Client: The target is an acyl-CoA hydrolase from Bacillota: MTFRKPSKNYETKMRIRMSSKDVFYGGGVVNGSRSIRLMGDVAERLMIMTEGNEGKCIEYEMIRLYNPIFAGDYLEMVGRIIGEDGSKKKIQCRTFKIATNPKIENQPSAIDVLEEPILCTEFIGTYDSVQ

The starting nanobody, numbered sequentially, is: QVQLVESGGGSVQAGGSLRLSCAASGSGFSIINMGWYRQAPGKQRELVAAIDFRGDTYYADFVKGRFTISRDNAKNTVYLQMNSLKPEDTAVYYCKASILRGGPISELQAYWGQGTQVTVSS

The two are predicted to dock like this:
């Protein structure tokens, strides 16, 4: 496969809050596969926008978990097409934490909107519209 | 450490069937993608079929309709059912698993099996 730069910048986003039901590890930590699954939905949206169908993921070139995600975190997943080869698209998805529970004593429902989003999870995958 | 154990290769006549298995041993990890690649002498290794953690399947054009990939999550095992085999399917078949170790900080790592020979005679 030989990917070239896309002729147009396609991007899409999704926002979601992590609940206590997403917790897998101690300390309120969410399983990394949860954000990867959500980023897959963003990638499929990009495929629909550009190819008219959700496509299928062929492979992942890279997946990295940079920072933990906790229950109460507000996430933004951003997807971009970074390469094209006919029916195949190379898609980068990144999950950012944009707001979190600051864990202030006496304020359990507080929300701290971050001035700088924190990169938590990233993948680069190849999707194909022909199946 | 993750170890991939392949089985099910062998020799068959054209039109026959084989079922390949690949089990990932170990614990403390999530399998993101598993699949089968093949390489015939003098040719590049090529994707045959893959299945990801969501259950989505992908097939190369040359095998679609004849082969079926499936996964048993409880056993961390992937299967390739190969039907209507042709002599051009003769190759070494490699299992690949792309794996994340557990924990909040990790990165994808690829593991390969040692390969199993599939030979289809006319």
């Amino acid at each position: 496969m030989t990917f070239r730069k896309p002729s147009k910048n396609y991007e899409t986003k999704m926002r979601i809050r992590m609940s206590s039901k997403d917790v897998f590890y101690g300390g309120g930590v969410v399983n990394g596969s949860r954000s990867i699954r959500l980023m897959g939905d963003v990638a499929e949206r990009l495929m629909i926008m550009t190819e008219g169908n959700e496509g299928k993921c062929i492979e992942y070139e890279m997946i990295r978990l940079y920072n933990p995600i906790f229950a109460g975190d507000y996430l933004e997943m951003v997807g971009r097409i970074i390469g094209e080869d006919g029916s195949k698209k190379k898609i980068q998805c990144r999950t950012f934490k944009i707001a979190t529970n600051p864990k202030i004593e006496n304020q359990p429902s507080a929300i701290d909107v971050l001035e700088e989003p924190i990169l938590c999870t990233e993948f680069i995958g190849t999707y194909d519209s022909v199946q | 450490q993750v170890q991939l154990v392949e089985s099910g290769g062998g020799s068959v006549q054209a039109g026959g069937s084989l079922r390949l298995s690949c089990a990932a041993s170990g614990s403390g990890f999530s399998i993101i993608n598993m699949g089968w690649y093949r390489q015939a002498p003098g040719k590049q290794r090529e994707l045959v079929a893959a299945i990801d953690f969501r259950g989505d399947t992908y097939y190369a054009d040359f095998v679609k309709g004849r082969f079926t990939i499936s996964r048993d999550n409880a056993k961390n095992t992937v299967y390739l059912q190969m039907n209507s085999l042709k002599p051009e399917d003769t190759a070494v078949y490699y299992c690949k698993a792309s794996i994340l170790r557990g924990g909040p900080i990790s990165e994808l790592q690829a593991y390969w099996g040692q390969g199993t020979q599939v030979t289809v005679s006319s």

Consultant: All structures and binding changes here are computed predictions rather than measurements.

Client: Binder Ser106, in CDR3, forms a backbone-to-backbone hydrogen bond with target Leu65. How does the S106H variant bind compared with the start?

Consultant: Far more weakly, by prediction. The model cannot place it reliably on the target. Where two backbones come this close, there may be little room for a histidine ring.

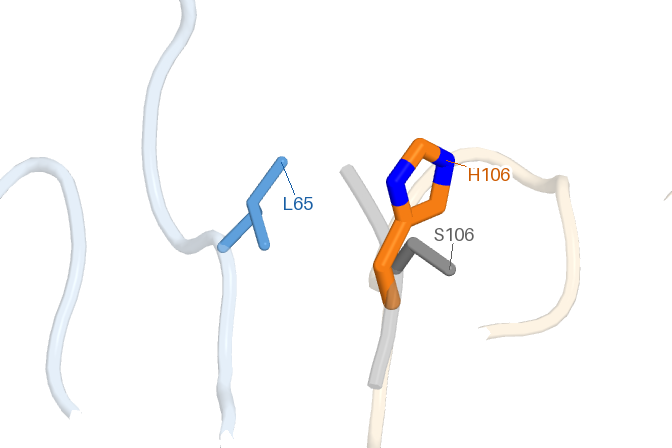
S106H beside target Leu65, with the old side chain gray, the new one orange and the target blue. These views use one predicted model apiece and draw its polar contacts as dashes; the discussion ignores those that don't recur across predictions.

Client: Binder Arg54, in CDR2, forms a salt bridge with target Glu44 and rests against the like-charged Arg37. Up, down or flat for R54H?

Consultant: Predicted binding goes down. Histidine touches and hydrogen-bonds to Arg37, but the salt bridge disappears. Reaching Glu44 with a positive charge seems to outweigh any repulsion from Arg37.

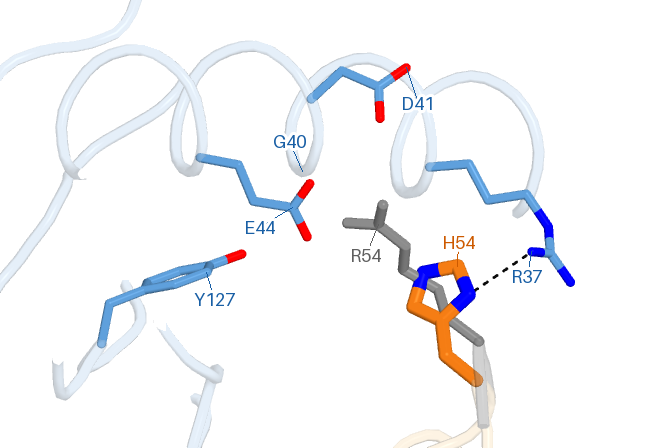
R54H with target Arg37, Asp41 and Glu44.

Client: CDR3's Leu100 lies against target Ile63 and Leu65. What does L100I do to binding?

Consultant: Nothing notable; predicted binding holds steady. Isoleucine meets the same residues, so this hydrophobic patch apparently accepts either shape. The start remains the running best.

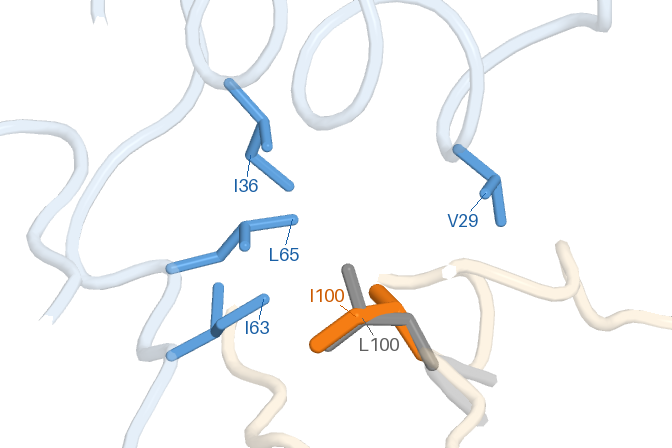
L100I with target Ile63 and Leu65.

Client: CDR2's Tyr58 contacts target Ile58, Asp128 and Gln131, and hydrogen-bonds to Asp128. Is Y58D predicted to be the better binder?

Consultant: No, predicted far worse, with no dependable binding arrangement. Aspartate removes the aromatic surface and brings a negative charge toward Asp128, and both probably hurt.

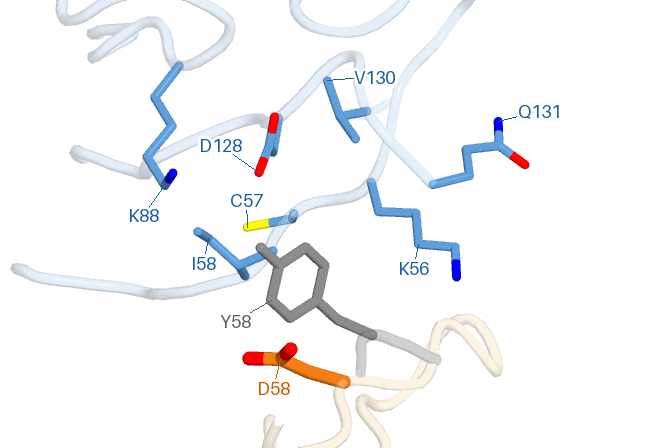
Y58D with target Ile58, Asp128 and Gln131.

Client: Next is F53M+L100I+I105V+L108M. Binder Phe53 sits against target Ile36 and Arg37, Leu100 against Ile63 and Leu65, and Ile105 grazes Leu65 and Tyr66. Leu108 contacts Tyr60 and Ile63, sharing a backbone hydrogen bond with the latter. Should these go into affinity maturation?

Consultant: Yes; they boost predicted binding, and this becomes the running best. Met53 keeps Arg37 but loses Ile36, while the others keep their partners. Flexible methionines may fit more snugly, but no single mutation can take the credit.

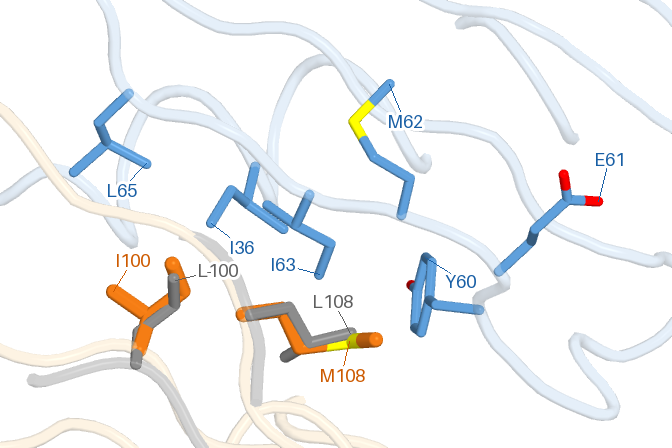
L108M and L100I with target Tyr60, Ile63 and Leu65.

Client: Binder Gly103 brushes target Leu65, and Ser106 now nestles against it while keeping the backbone bond. How does G103P+S106W bind compared with the running best?

Consultant: It is predicted to bind far more weakly, and no trustworthy pose emerges. Tryptophan may crowd position 106 as histidine seemed to, though proline could also distort the loop.

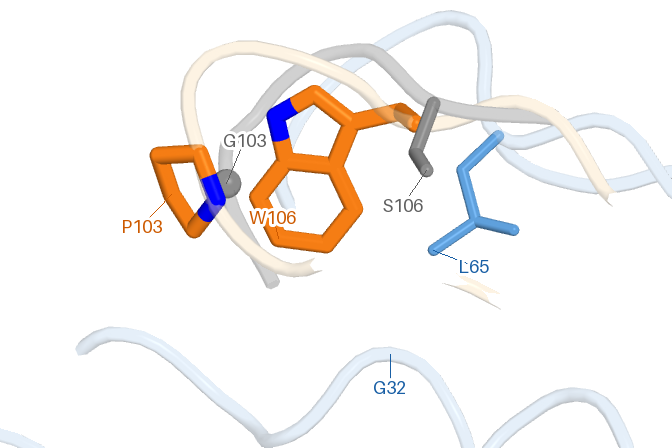
S106W and G103P with target Gly32 and Leu65.

Client: Ser30, in CDR1, has no consistent contact with the target. Up, down or flat for S30I?

Consultant: Down, in the prediction. Isoleucine only skims target Asn31. A hydrophobic side chain may be poorly suited to this polar edge of the site.

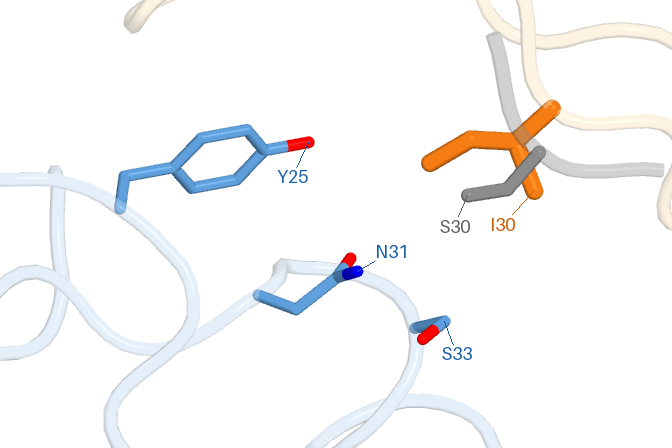
S30I with target Tyr25, Asn31 and Ser33.

Client: Binder Met108 lies on target Tyr60 and Ile63, with its backbone bonded to Ile63. What does M108Q do?

Consultant: It sharply weakens predicted binding, leaving the pose uncertain. Glutamine is similar in length, so its polar amide is the likely problem on a surface that accepts leucine and methionine.

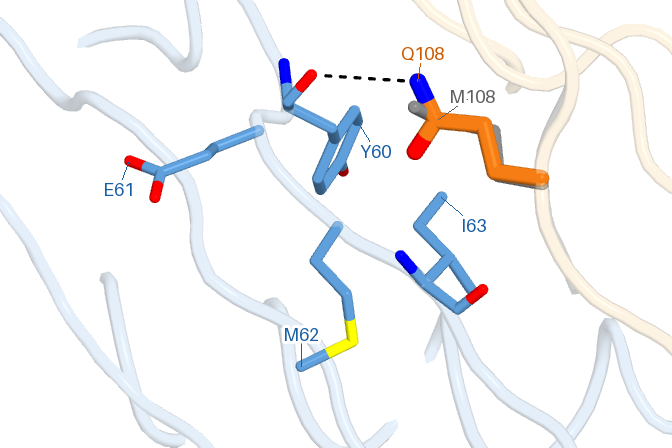
M108Q with target Tyr60, Met62 and Ile63.

Client: In the running best, Arg54 touches target Gly40 and forms salt bridges with Asp41 and Glu44. Binder Ser98 has no regular partner, Ile100 contacts Ile63 and Leu65, and Glu107 makes a salt bridge with Arg64. Is R54N+S98N+I100L+E107Y predicted to be better?

Consultant: No, predicted far worse. Asn54 hydrogen-bonds to target Arg37 and Asn98 to Glu59, but the salt bridges vanish, with Tyr107 merely leaning on Arg64. Leu100 misses Ile63, and Ser106 sits less closely against Leu65. The new hydrogen bonds probably cannot replace the charge pairs, though the mutations' effects are entangled.

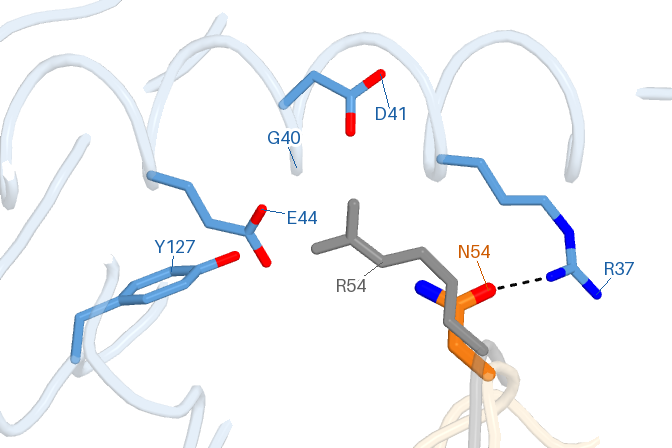
R54N with target Arg37, Asp41 and Glu44.

Client: Binder Ile100 contacts target Ile63 and Leu65, and Met108 contacts Tyr60 and Ile63. Should I100L+M108L, restoring both leucines, go into affinity maturation?

Consultant: No; it undermines predicted binding. The leucines keep those partners, but binder Asn33 loses target Tyr60 and binder Tyr58 loses target Lys56. Since L100I alone was neutral, this suggests that Met108 helps seat the nanobody, although that mutation is not isolated.

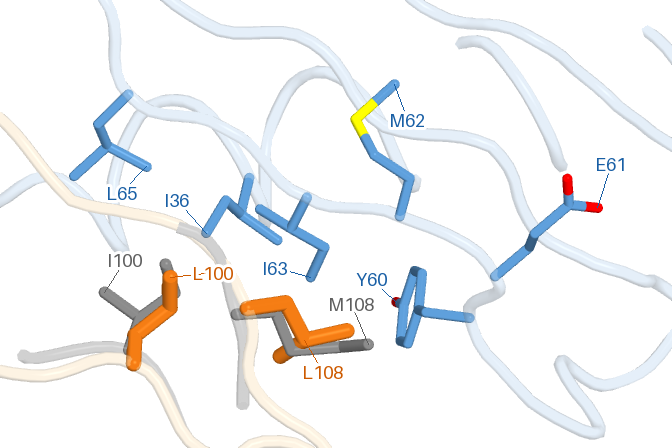
M108L and I100L with target Tyr60, Ile63 and Leu65.

Client: CDR3's Arg101 makes no lasting contact with the target. How does R101P compare with the running best?

Consultant: It is predicted to bind more tightly and becomes the running best. Proline has no steady partner either, so contacts don't explain the gain. It may stiffen CDR3 in a useful shape.

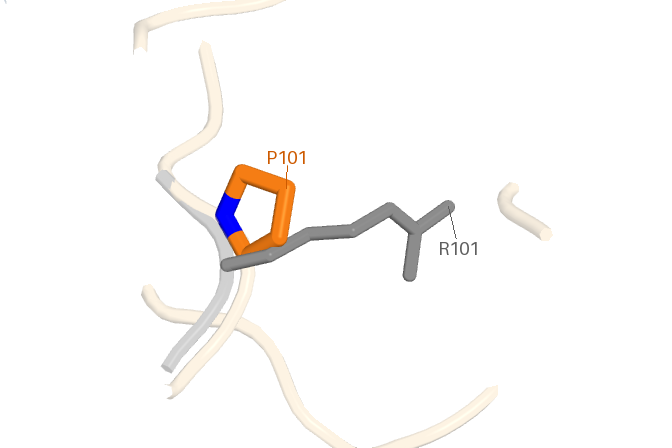
R101P, with no target residue close enough to be drawn.

Client: Binder Ser106 still rests against target Leu65, with their backbones bonded. Up, down or flat for S106I?

Consultant: Predicted binding goes far down, without a credible pose. Even a hydrophobic partner for Leu65 fares badly. Histidine, tryptophan and isoleucine are all larger than serine, which points to limited space.

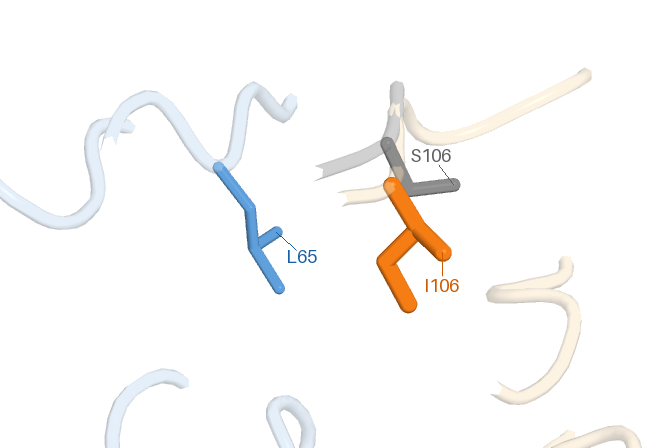
S106I beside target Leu65.

Client: Binder Tyr58 contacts target Lys56 and Ile58 and hydrogen-bonds to Asp128, while Glu107 pairs with Arg64. What does Y58F+E107M do?

Consultant: It greatly weakens predicted binding, and the model finds no convincing placement. Phenylalanine lacks the hydroxyl for Asp128, and methionine lacks the charge for Arg64. Either loss, or both, could be responsible.

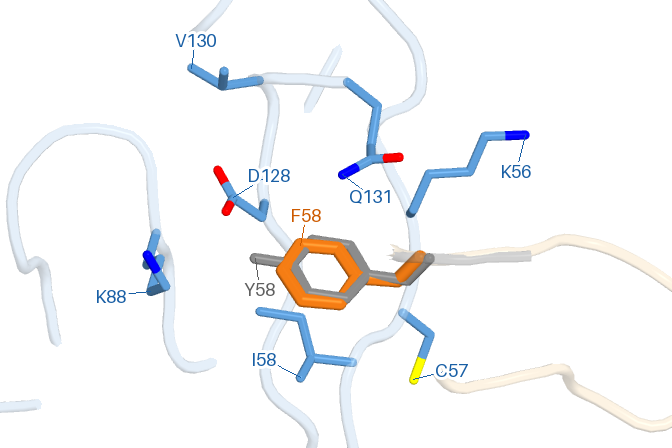
Y58F, laid onto the earlier design's pose, with target Lys56, Ile58 and Asp128.

Client: Binder Ser30 now grazes target Asn31 and Ser33, and Gly103 grazes Tyr25 and Leu65. Pro104 rests on Pro68, and Glu107 pairs with Arg64. Is S30R+G103L+P104F+E107R predicted to be better?

Consultant: No, predicted far worse, with no reliable pose. Arginine at 107 would face target Arg64 with a like charge, a plausible cause, but the other bulky replacements may contribute.

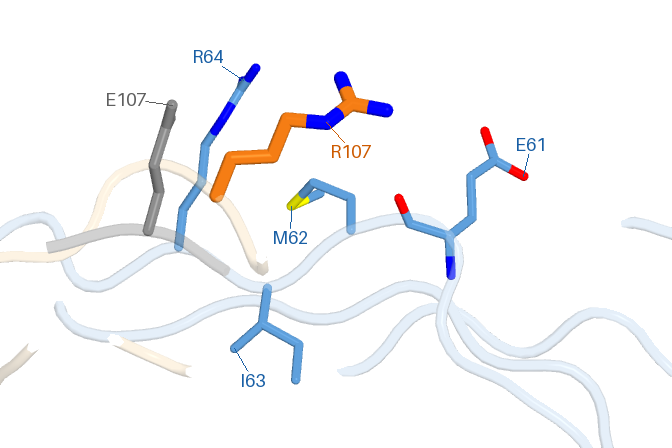
E107R, laid onto the earlier design's pose, with target Ile63 and Arg64.

Client: CDR2's Tyr59 makes a backbone hydrogen bond to target Gln131, and Glu107 has its salt bridge to Arg64. Should Y59N+E107D go into affinity maturation?

Consultant: No; it badly undermines predicted binding. Asp107 keeps the salt bridge, but Asn59 loses Gln131 and Ser106 loses its close fit against Leu65. The shorter acid may tug CDR3 out of position, or Tyr59 may be needed to support CDR2.

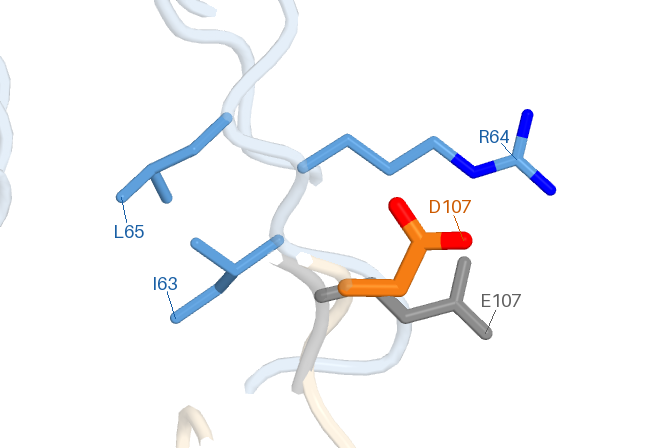
E107D with target Ile63, Arg64 and Leu65.

Client: Binder Asn33 touches target Tyr60. Arg54 pairs with Asp41 and Glu44, touches Gly40 and hydrogen-bonds to Arg37's backbone. Tyr59 bonds to Gln131, and Pro104 rests on Pro68. How does N33D+R54E+Y59T+P104G compare with the running best?

Consultant: Predicted binding is far weaker, and its position on the target is unresolved. Glu54 would confront the target's acids, probably repelling them, while glycine could loosen CDR3. Their separate effects are unknown.

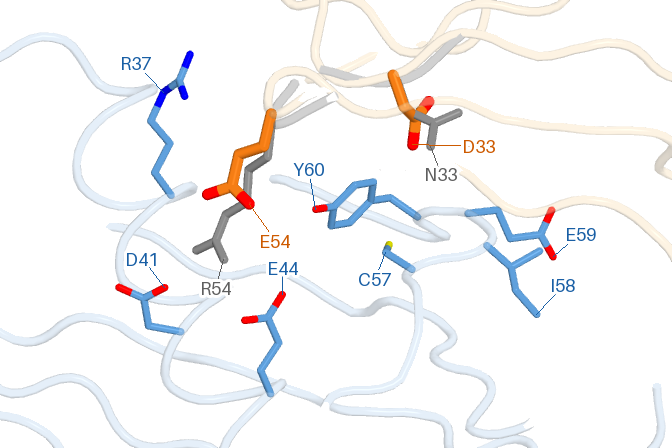
R54E and N33D, laid onto the earlier design's pose, with target Asp41, Glu44 and Tyr60.

Client: Binder Gly103 lightly touches target Tyr25 and Leu65. Up, down or flat for G103Q?

Consultant: Flat, by prediction, so the running best stays. Glutamine only brushes Leu65, and Ser106 sits less closely against that residue. Position 103 seems to have room for a side chain without gaining from it.

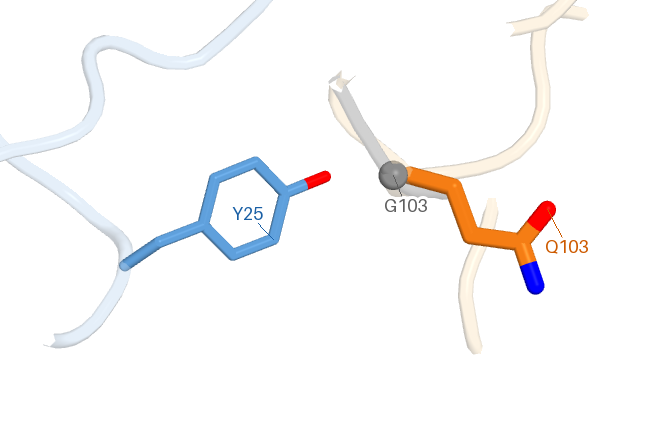
G103Q near target Tyr25.

Client: Gly103 has those same light contacts, and CDR3's Ala110 has no steady target partner. What does G103Q+A110N do?

Consultant: It strengthens predicted binding and becomes the running best. Gln103 and Ser106 behave as with G103Q alone, and Asn110 finds no steady partner, but binder Met108 gains target Met62. Since G103Q was neutral, A110N seems to matter, alone or in combination, perhaps by adjusting the loop around Met108.

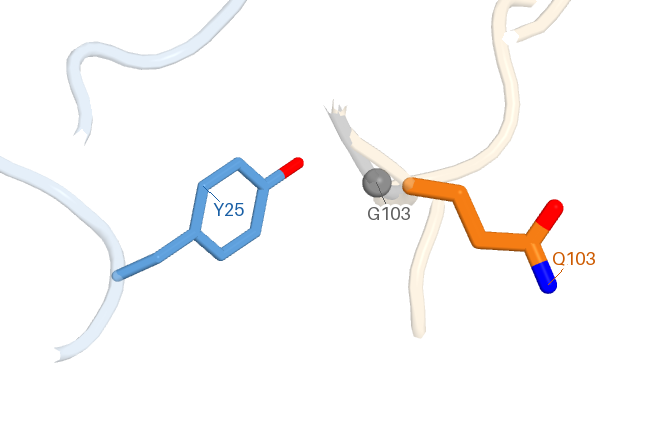
G103Q, from the G103Q+A110N design, near target Tyr25.

Client: Which design is best overall?

Consultant: That last one, carrying F53M+L100I+R101P+G103Q+I105V+L108M+A110N. It is predicted to bind far better than the start, with moderate confidence in its interface.

Its sequence is: QVQLVESGGGSVQAGGSLRLSCAASGSGFSIINMGWYRQAPGKQRELVAAIDMRGDTYYADFVKGRFTISRDNAKNTVYLQMNSLKPEDTAVYYCKASIIPGQPVSEMQNYWGQGTQVTVSS

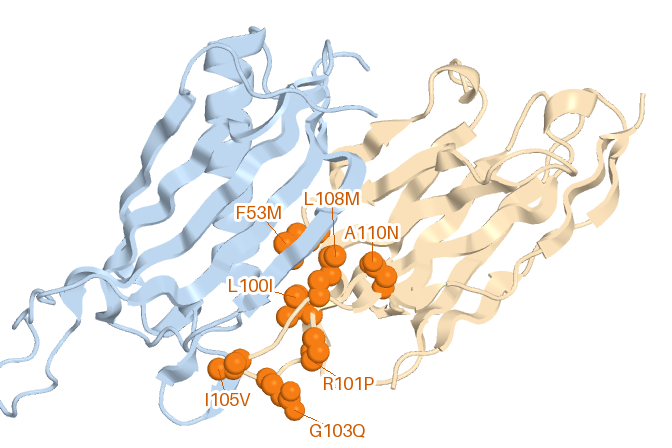
The final complex, with the target pale blue, the binder pale orange and side chains that differ from the start as orange spheres.

Client: What does this target want from a binder?

Consultant: The predictions favor a CDR3 whose backbone hydrogen-bonds to target Ile63 and Leu65. That goes with a small serine at binder position 106, glutamate at 107 facing Arg64, and a hydrophobic residue at 108, apparently best as methionine, against Tyr60, Met62 and Ile63. Isoleucine or leucine at 100 covers Ile63 and Leu65.

In CDR2, they favor arginine at 54 for target Asp41 and Glu44, and tyrosine at 58 for Lys56, Ile58 and Asp128. Met53 lies along the helix bearing Ile36 and Arg37, and Tyr59's backbone holds Gln131. Away from direct contact, Pro101 and probably Asn110 help, perhaps by shaping CDR3.

They disfavor bulk at 106, a polar amide at 108, isoleucine at 30, and giving up Arg54 or Tyr58. Every design replacing Glu107 also fares much worse in the predictions, though always alongside other mutations.